# Editing a minibinder against phosphopantetheine adenylyltransferase

The target was phosphopantetheine adenylyltransferase from *Nanchangia anserum*.

Target sequence: MVPGSFDPPTLGHCAVIERCLAFADRVVVAVATNAGKTPLFSASERVDLLRASLTEHPRVEIVAWSGLVADLARREGAQIVKGVRGALDAENEITQARLNADLGGVETLLLPAQPQWAHVSSSAVREIARCGGDVRPFVSVAVAQALATRLDEGHRHEH

Starting binder: MLKEFTIDDFKEEILNGIKVYAKVVSEPSEGVGLLLAANKILKEHPNLDFILPVSRSEEDGKIKYKGILYNKENR

Modelled complex:
Amino acid sequence: MVPGSFDPPTLGHCAVIERCLAFADRVVVAVATNAGKTPLFSASERVDLLRASLTEHPRVEIVAWSGLVADLARREGAQIVKGVRGALDAENEITQARLNADLGGVETLLLPAQPQWAHVSSSAVREIARCGGDVRPFVSVAVAQALATRLDEGHRHEH
Amino acid sequence: MLKEFTIDDFKEEILNGIKVYAKVVSEPSEGVGLLLAANKILKEHPNLDFILPVSRSEEDGKIKYKGILYNKENR
């Protein structure tokens, strides 16, 4: 199971999901509905963006979930898989993996991010897009288009 | 203090019928060390991938961090 906010999905997220297919019979992608205080996209939009960003695969399911990730993992009989993008991220993900093992007996599999995705996060993508930067190297075409539409400024249509 | 790991710290093991290279550690800082070492190892060995299972050991009830290197093609 690959949990996350996916606001928006990145090519780094897609890479983690695809790597799971090398060792898992089934991959559940769990989109957190509680993606912080003010998500850029709704949970259903993030599910749709994930579908548009991934090659269709019969072993991949995408679901929205509002509860604890460990509860969903136990219900699905699944291990949690998390990508790790650096030293500080590693400490945080180790801490969360320990909590999941202690609280629910759920195994977490940590994957180091491939070098080309190590600096890519949804928050970095949102920041770049808000500043008018080019996000196309970091996201799918569908996500890039959705970002442009969502973040189109009111001043642009004044012409 | 972070332990520096190299590919030589990993030992050959059969896991679910598949040959892998594994290193088990028991401290959280060592788990971080394995994740950081994996980035270097994967650059030097592009045919490999890495996962770090984090689970409670049935033998002693302690949480263990198992770094696993495996061939992407062989699974």

Every structure and binding outcome here came from computation, and none was measured.

## The binder's N-terminus and the face toward target I94

We began with M1H, which left the prediction essentially unchanged. Neither methionine nor histidine held a contact with the target from the binder's N-terminus, and the starting design remained the running best.

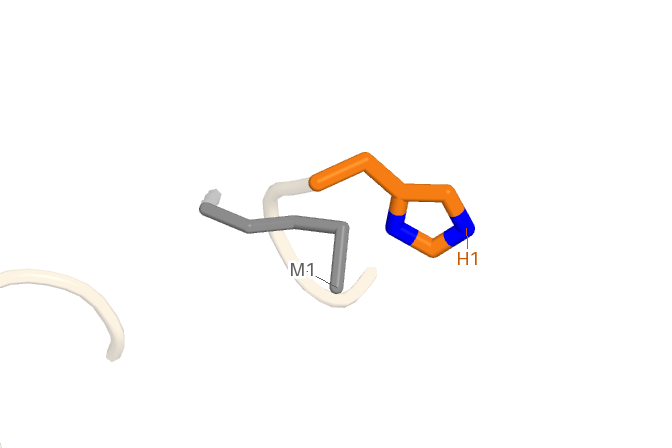
M1H, with the old side chain gray and the new one orange; target residues, blue in close-ups, are too distant to appear. Only one of the repeated predictions is pictured each time, with dashes for its possible hydrogen bonds; the text follows the consensus of the predictions, so the two can differ.

L35F, in the binder's helix, came out behind in the prediction. Leucine had rested against target V84, A90, I94 and L110. Phenylalanine kept V84 and L110 but exchanged the others for L111 and P112, suggesting that the ring could not settle where the smaller, branched side chain had.

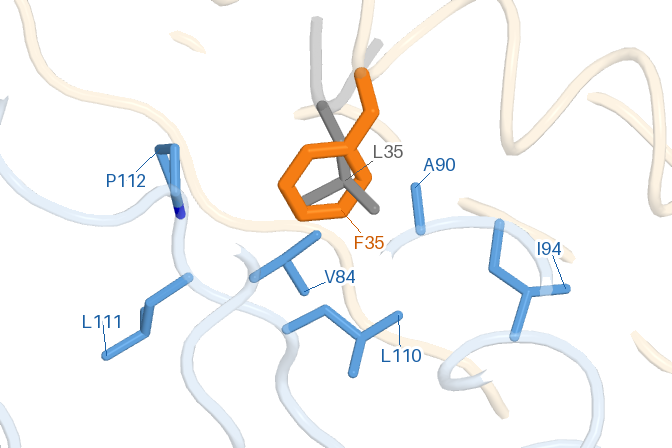
L35F among target V84, A90, I94, L110, L111 and P112.

Y65F, in the binder's fourth strand, made no appreciable predicted difference and was set aside. The ring still lay against target I94 and R98, but the hydrogen bond to R98 went with the hydroxyl. Apparently that bond contributed little.

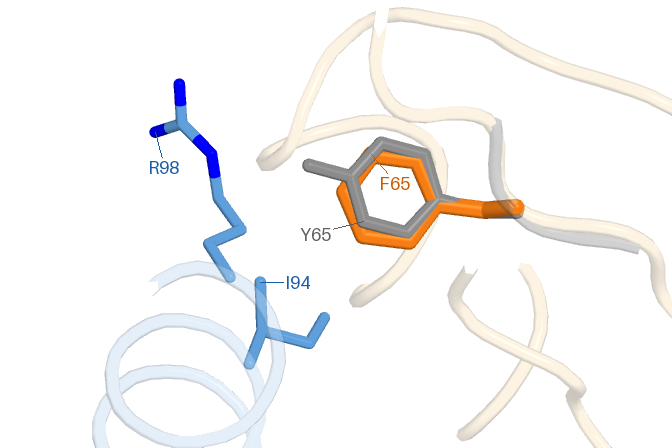
Y65F beside target I94 and R98.

## The binder's third strand and its surroundings

P53R was predicted to strengthen binding and became the running best. This position lay in the binder's third strand, which paired with the target through backbone hydrogen bonds to T108 and L110. Arginine kept proline's packing against target L109 and added a salt bridge to E107. Nearby, binder I51 gained contact with target L109, while binder V54 lost target L110. The charge may have helped, as may the removal of a proline, which generally suits strands poorly.

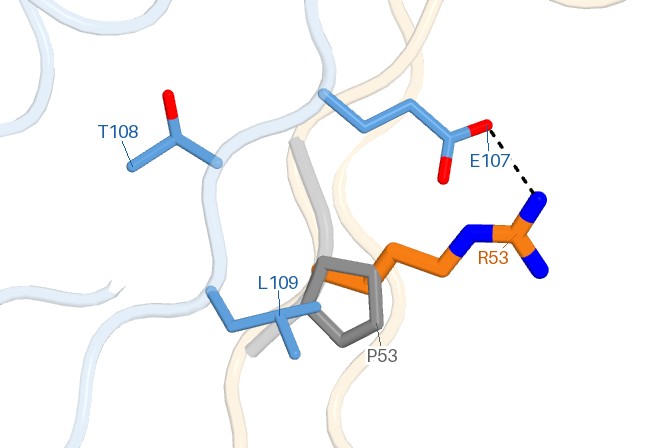
P53R alongside target E107, T108 and L109.

I51V, on the same strand, brought a large predicted loss. Isoleucine had covered a hydrophobic patch of target F23, L109 and L111, and with valine the binder could not be placed reliably. Valine is just one carbon smaller, so the patch may have needed that extra reach.

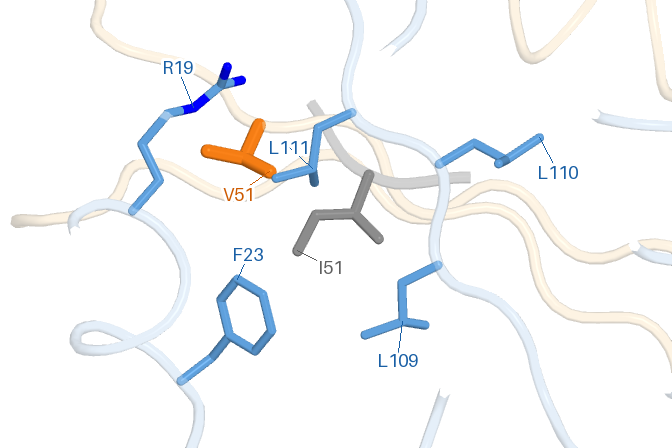
I51V, overlaid on the earlier pose, near target F23, L109 and L111.

The calculation strongly disfavored L35S+L52I+R53F+Y65A. Binder S35 only grazed the surface where leucine had packed, and A65 gave up target I94 and R98. Binder I52 kept the backbone bond to target L110 but shifted its packing to P112, while binder F53 touched target E107 and L109 without a salt bridge. New contacts elsewhere evidently did not compensate. Lost hydrophobic bulk was a plausible cause, though no single edit could be blamed.

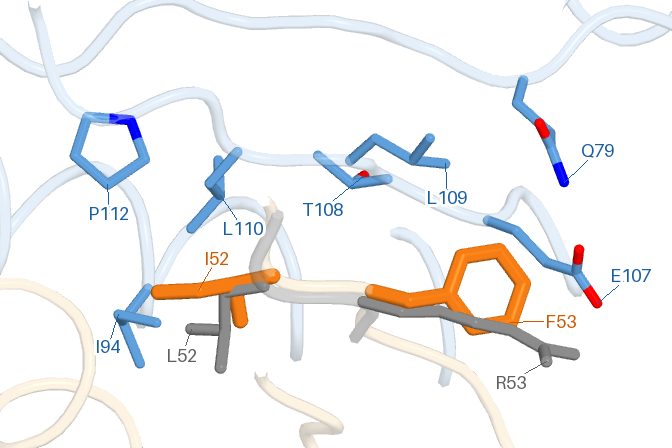
L52I and R53F with target I94, E107, L109, L110 and P112.

The candidate L35S+L36M+L52F+E73L came out far behind in the prediction and yielded no dependable pose. In the running best, binder L35 and L52 had both met target I94 and L110, binder L36 had touched target A87, and the loop residue E73 had no lasting partner. Changing the leucines together may have disrupted the hydrophobic face shared by helix and strand.

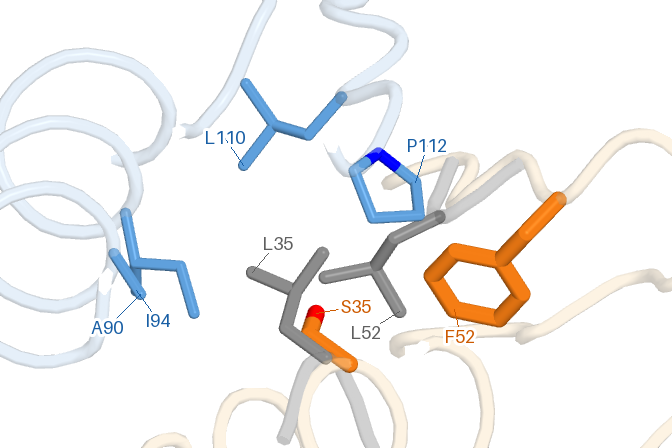
L35S and L52F, overlaid on the earlier pose, with target A90, I94, L110 and P112.

D49R+F50Y+V54I+I63P was predicted to weaken binding greatly, and its placement was uncertain. The original binder residues had supplied a salt bridge to target R19 and packing against P112, A97 and A101, respectively. Arginine facing R19 could have been repelled, and proline could have distorted the binder's fourth strand, but this candidate could not separate those possibilities.

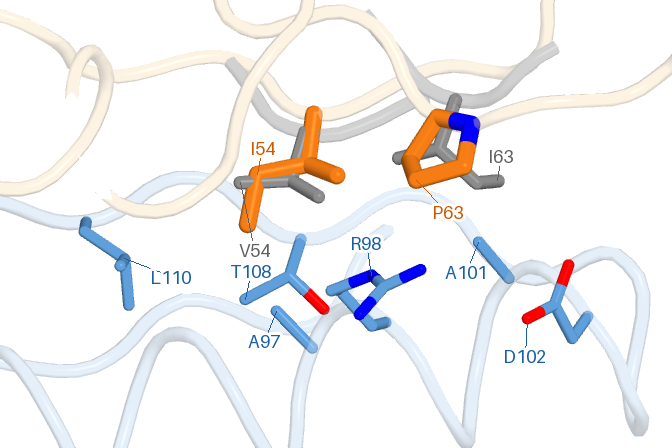
V54I and I63P, overlaid on the earlier pose, near target A97, R98, A101 and T108.

With L52Y alone, the predicted loss was large. Tyrosine preserved the packing against target I94 and L110, along with the backbone bond. Along the binder's helix, however, P28 lost target R98 and V32 lost target A90, while A38 gained target P112. The larger, more polar side chain may have nudged that helix out of position.

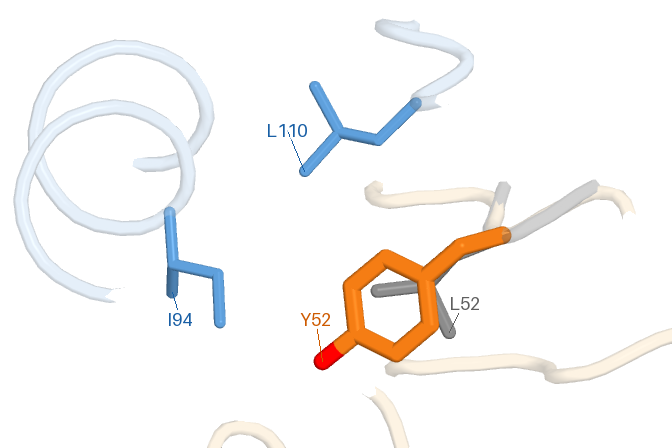
L52Y against target I94 and L110.

R56K, also on the third strand, fell far behind the running best in the prediction. Arginine had formed a salt bridge with target D102, whereas the lysine candidate gave no trustworthy arrangement to inspect. Keeping the positive charge was evidently insufficient, though the contacts did not reveal why.

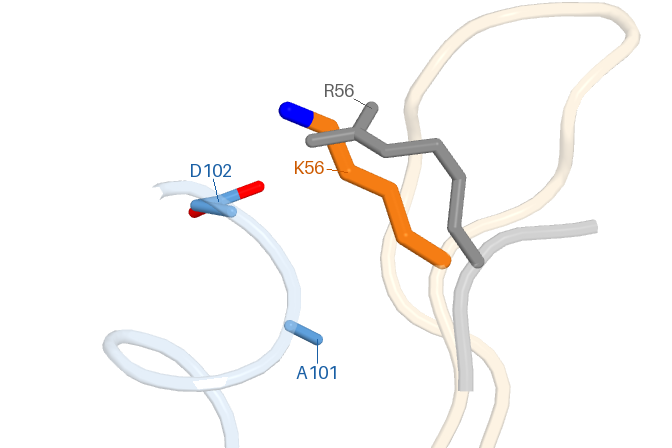
R56K, overlaid on the earlier pose, beside target A101 and D102.

## The binder's helix, loops and adjoining strands

V24T+E30D+G33A+N39T delivered a predicted gain and became the running best, carrying R53 with it. Binder position 24, in the second strand, and positions 30 and 33, in the helix, had no stable target contact before or after. Farther along the helix, N39 had brushed target P112 and A113, and T39 brushed only P112. These contacts did not explain the gain. Alanine in place of glycine might have steadied the helix, but that edit was never tested alone.

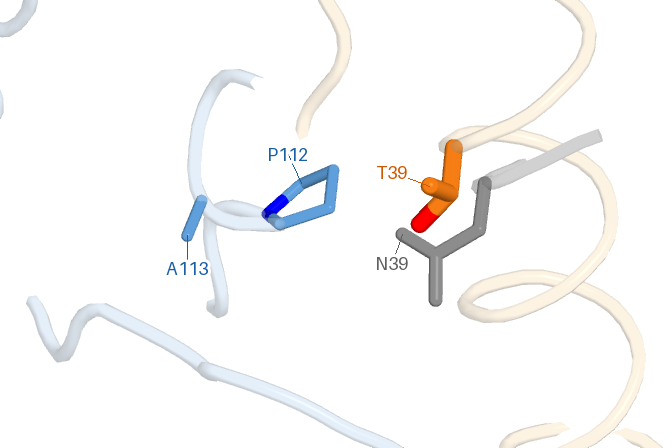
N39T near target P112 and A113.

E73K came out level in the prediction and was not kept. The edit reversed a charge in a binder loop, where neither side chain engaged the target consistently.

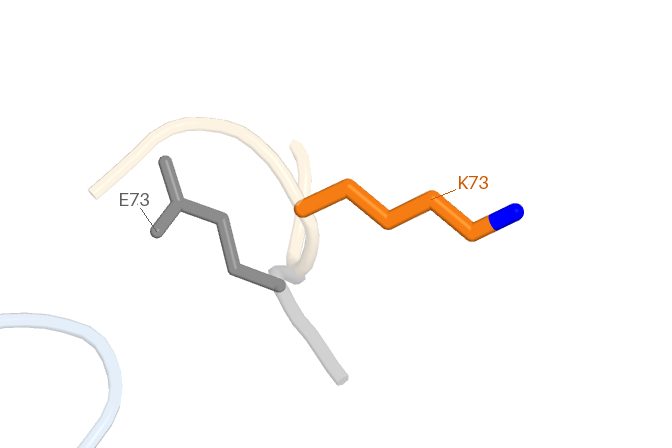
E73K, with no target residue near enough to draw.

L52R was heavily disfavored by the calculation, which found no convincing pose. Leucine had sat against target I94 and L110, a hydrophobic setting ill suited to a long, charged side chain. Taken with L52Y, this suggested a site that preferred something nonpolar and close to leucine in size.

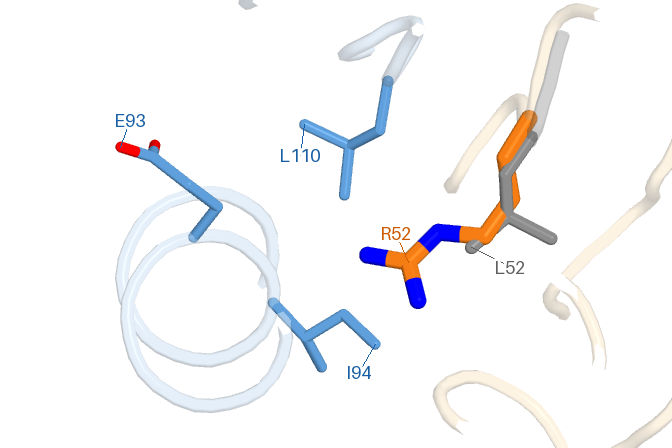
L52R, overlaid on the earlier pose, with target E93, I94 and L110.

For T39F+K43I+D49Y+R56Y, the prediction hardly moved, and the running best stood. In the binder's helix, F39 gained packing against target V84, R85, G86 and P112, while I43 lost lysine's contact with target P115. On the strand, both edited positions gave up their salt bridges: Y49 lay against target R19, and Y56 only skimmed target A101. Elsewhere, binder L42 reached target P112, binder R53 regained a bridge to target E107 that had lapsed in the running best, and binder I51 lost target F23. Gains and losses may have cancelled. In this company, at least, R56 was replaceable, despite the result with lysine.

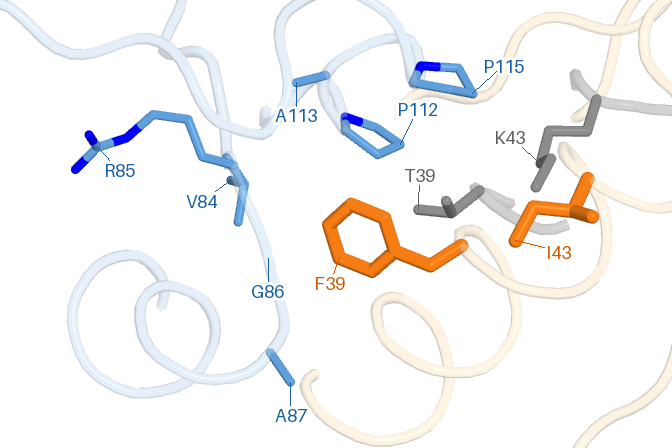
T39F and K43I near target V84, R85, G86, P112 and P115.

E27K produced neither a predicted gain nor a loss, and was dropped. Like E73K, it reversed a charge at a binder loop position with no persistent target partner before or after.

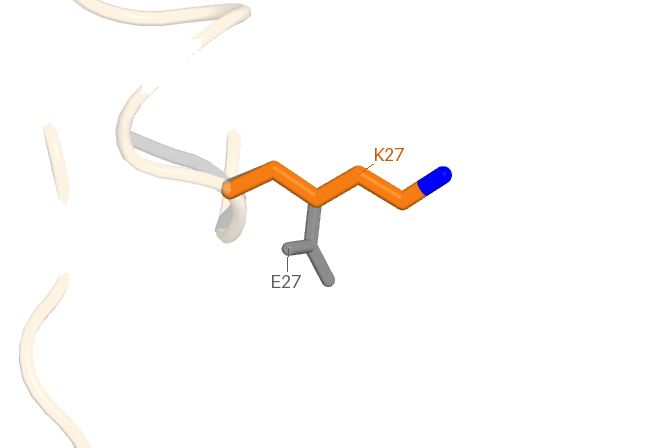
E27K, with no target residue within drawing range.

## The binder's rings at target P112 and I94

F50Y was predicted to weaken binding. Either ring packed against target P112 from the binder's third strand. Elsewhere, binder A38, R53 and Y65 picked up contacts with target P112, E107 and R98, respectively, while binder V32 lost target A90. The added hydroxyl may have been awkward to accommodate, but the contacts offered no clear explanation.

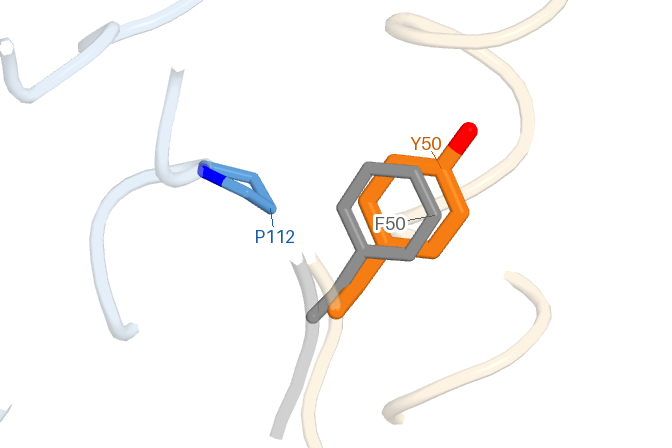
F50Y beside target P112.

Y65M tied roughly with the running best in the prediction and was not adopted. Tyrosine had leaned on target I94, whereas methionine made only glancing contact with I94 and R98. Meanwhile, binder V54 reached target R98, and binder R56 gained a hydrogen bond to the backbone of target D102. Together with Y65F, this suggested a fairly tolerant position.

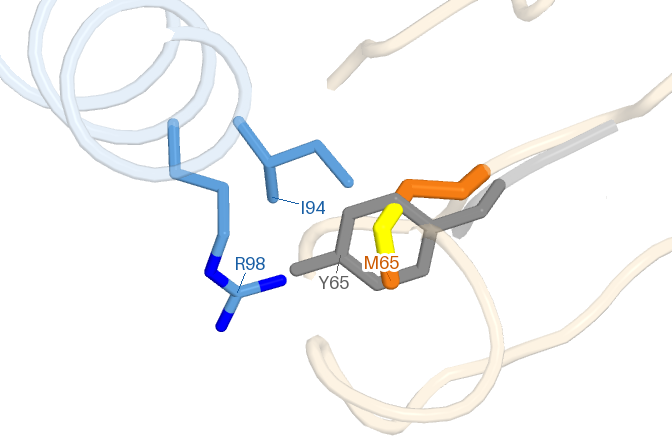
Y65M beside target I94 and R98.

## The whole interface

The overall best design carried V24T+E30D+G33A+N39T+P53R. It came out far ahead of the start in the prediction, with a confidently modelled interface.

Final binder: MLKEFTIDDFKEEILNGIKVYAKTVSEPSDGVALLLAATKILKEHPNLDFILRVSRSEEDGKIKYKGILYNKENR

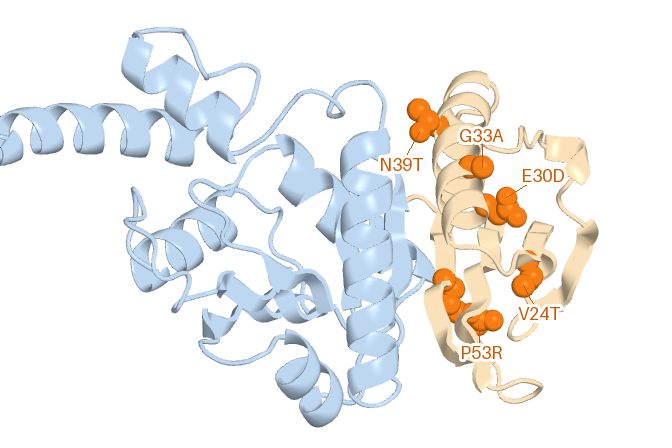
The final complex, with the target pale blue, the binder pale orange and the side chains changed from the start as orange spheres.

So what did this target want? The predictions favored a binder strand paired with the target's own, with the backbones of binder L52 and V54 bonded to target L110 and T108. Around that pairing, they favored closely fitted hydrophobic side chains on the binder: phenylalanine at 50 against target P112, isoleucine at 51 against F23 and L109, and leucines at 35 and 52 around L110. Binder P28, V32, L36, I63 and Y65 extended the packing over the target's helical surface, and position 65 also accepted phenylalanine or methionine.

Among the binder's charged residues, arginine was favored over proline at 53, although its salt bridge was absent from the final model, and over lysine at 56, opposite target D102. Binder D49 complemented target R19, though the bridges from 49 and 56 could be given up in a candidate that gained contacts elsewhere. T24, D30, A33 and T39 were favored as a group, while charge reversals in loops out of contact with the target made little difference.

The predictions argued against enlarging binder L35, shortening I51, adding a hydroxyl to F50, or putting a bulky polar or charged residue at 52. At this hydrophobic center, even edits that looked conservative carried a predicted cost.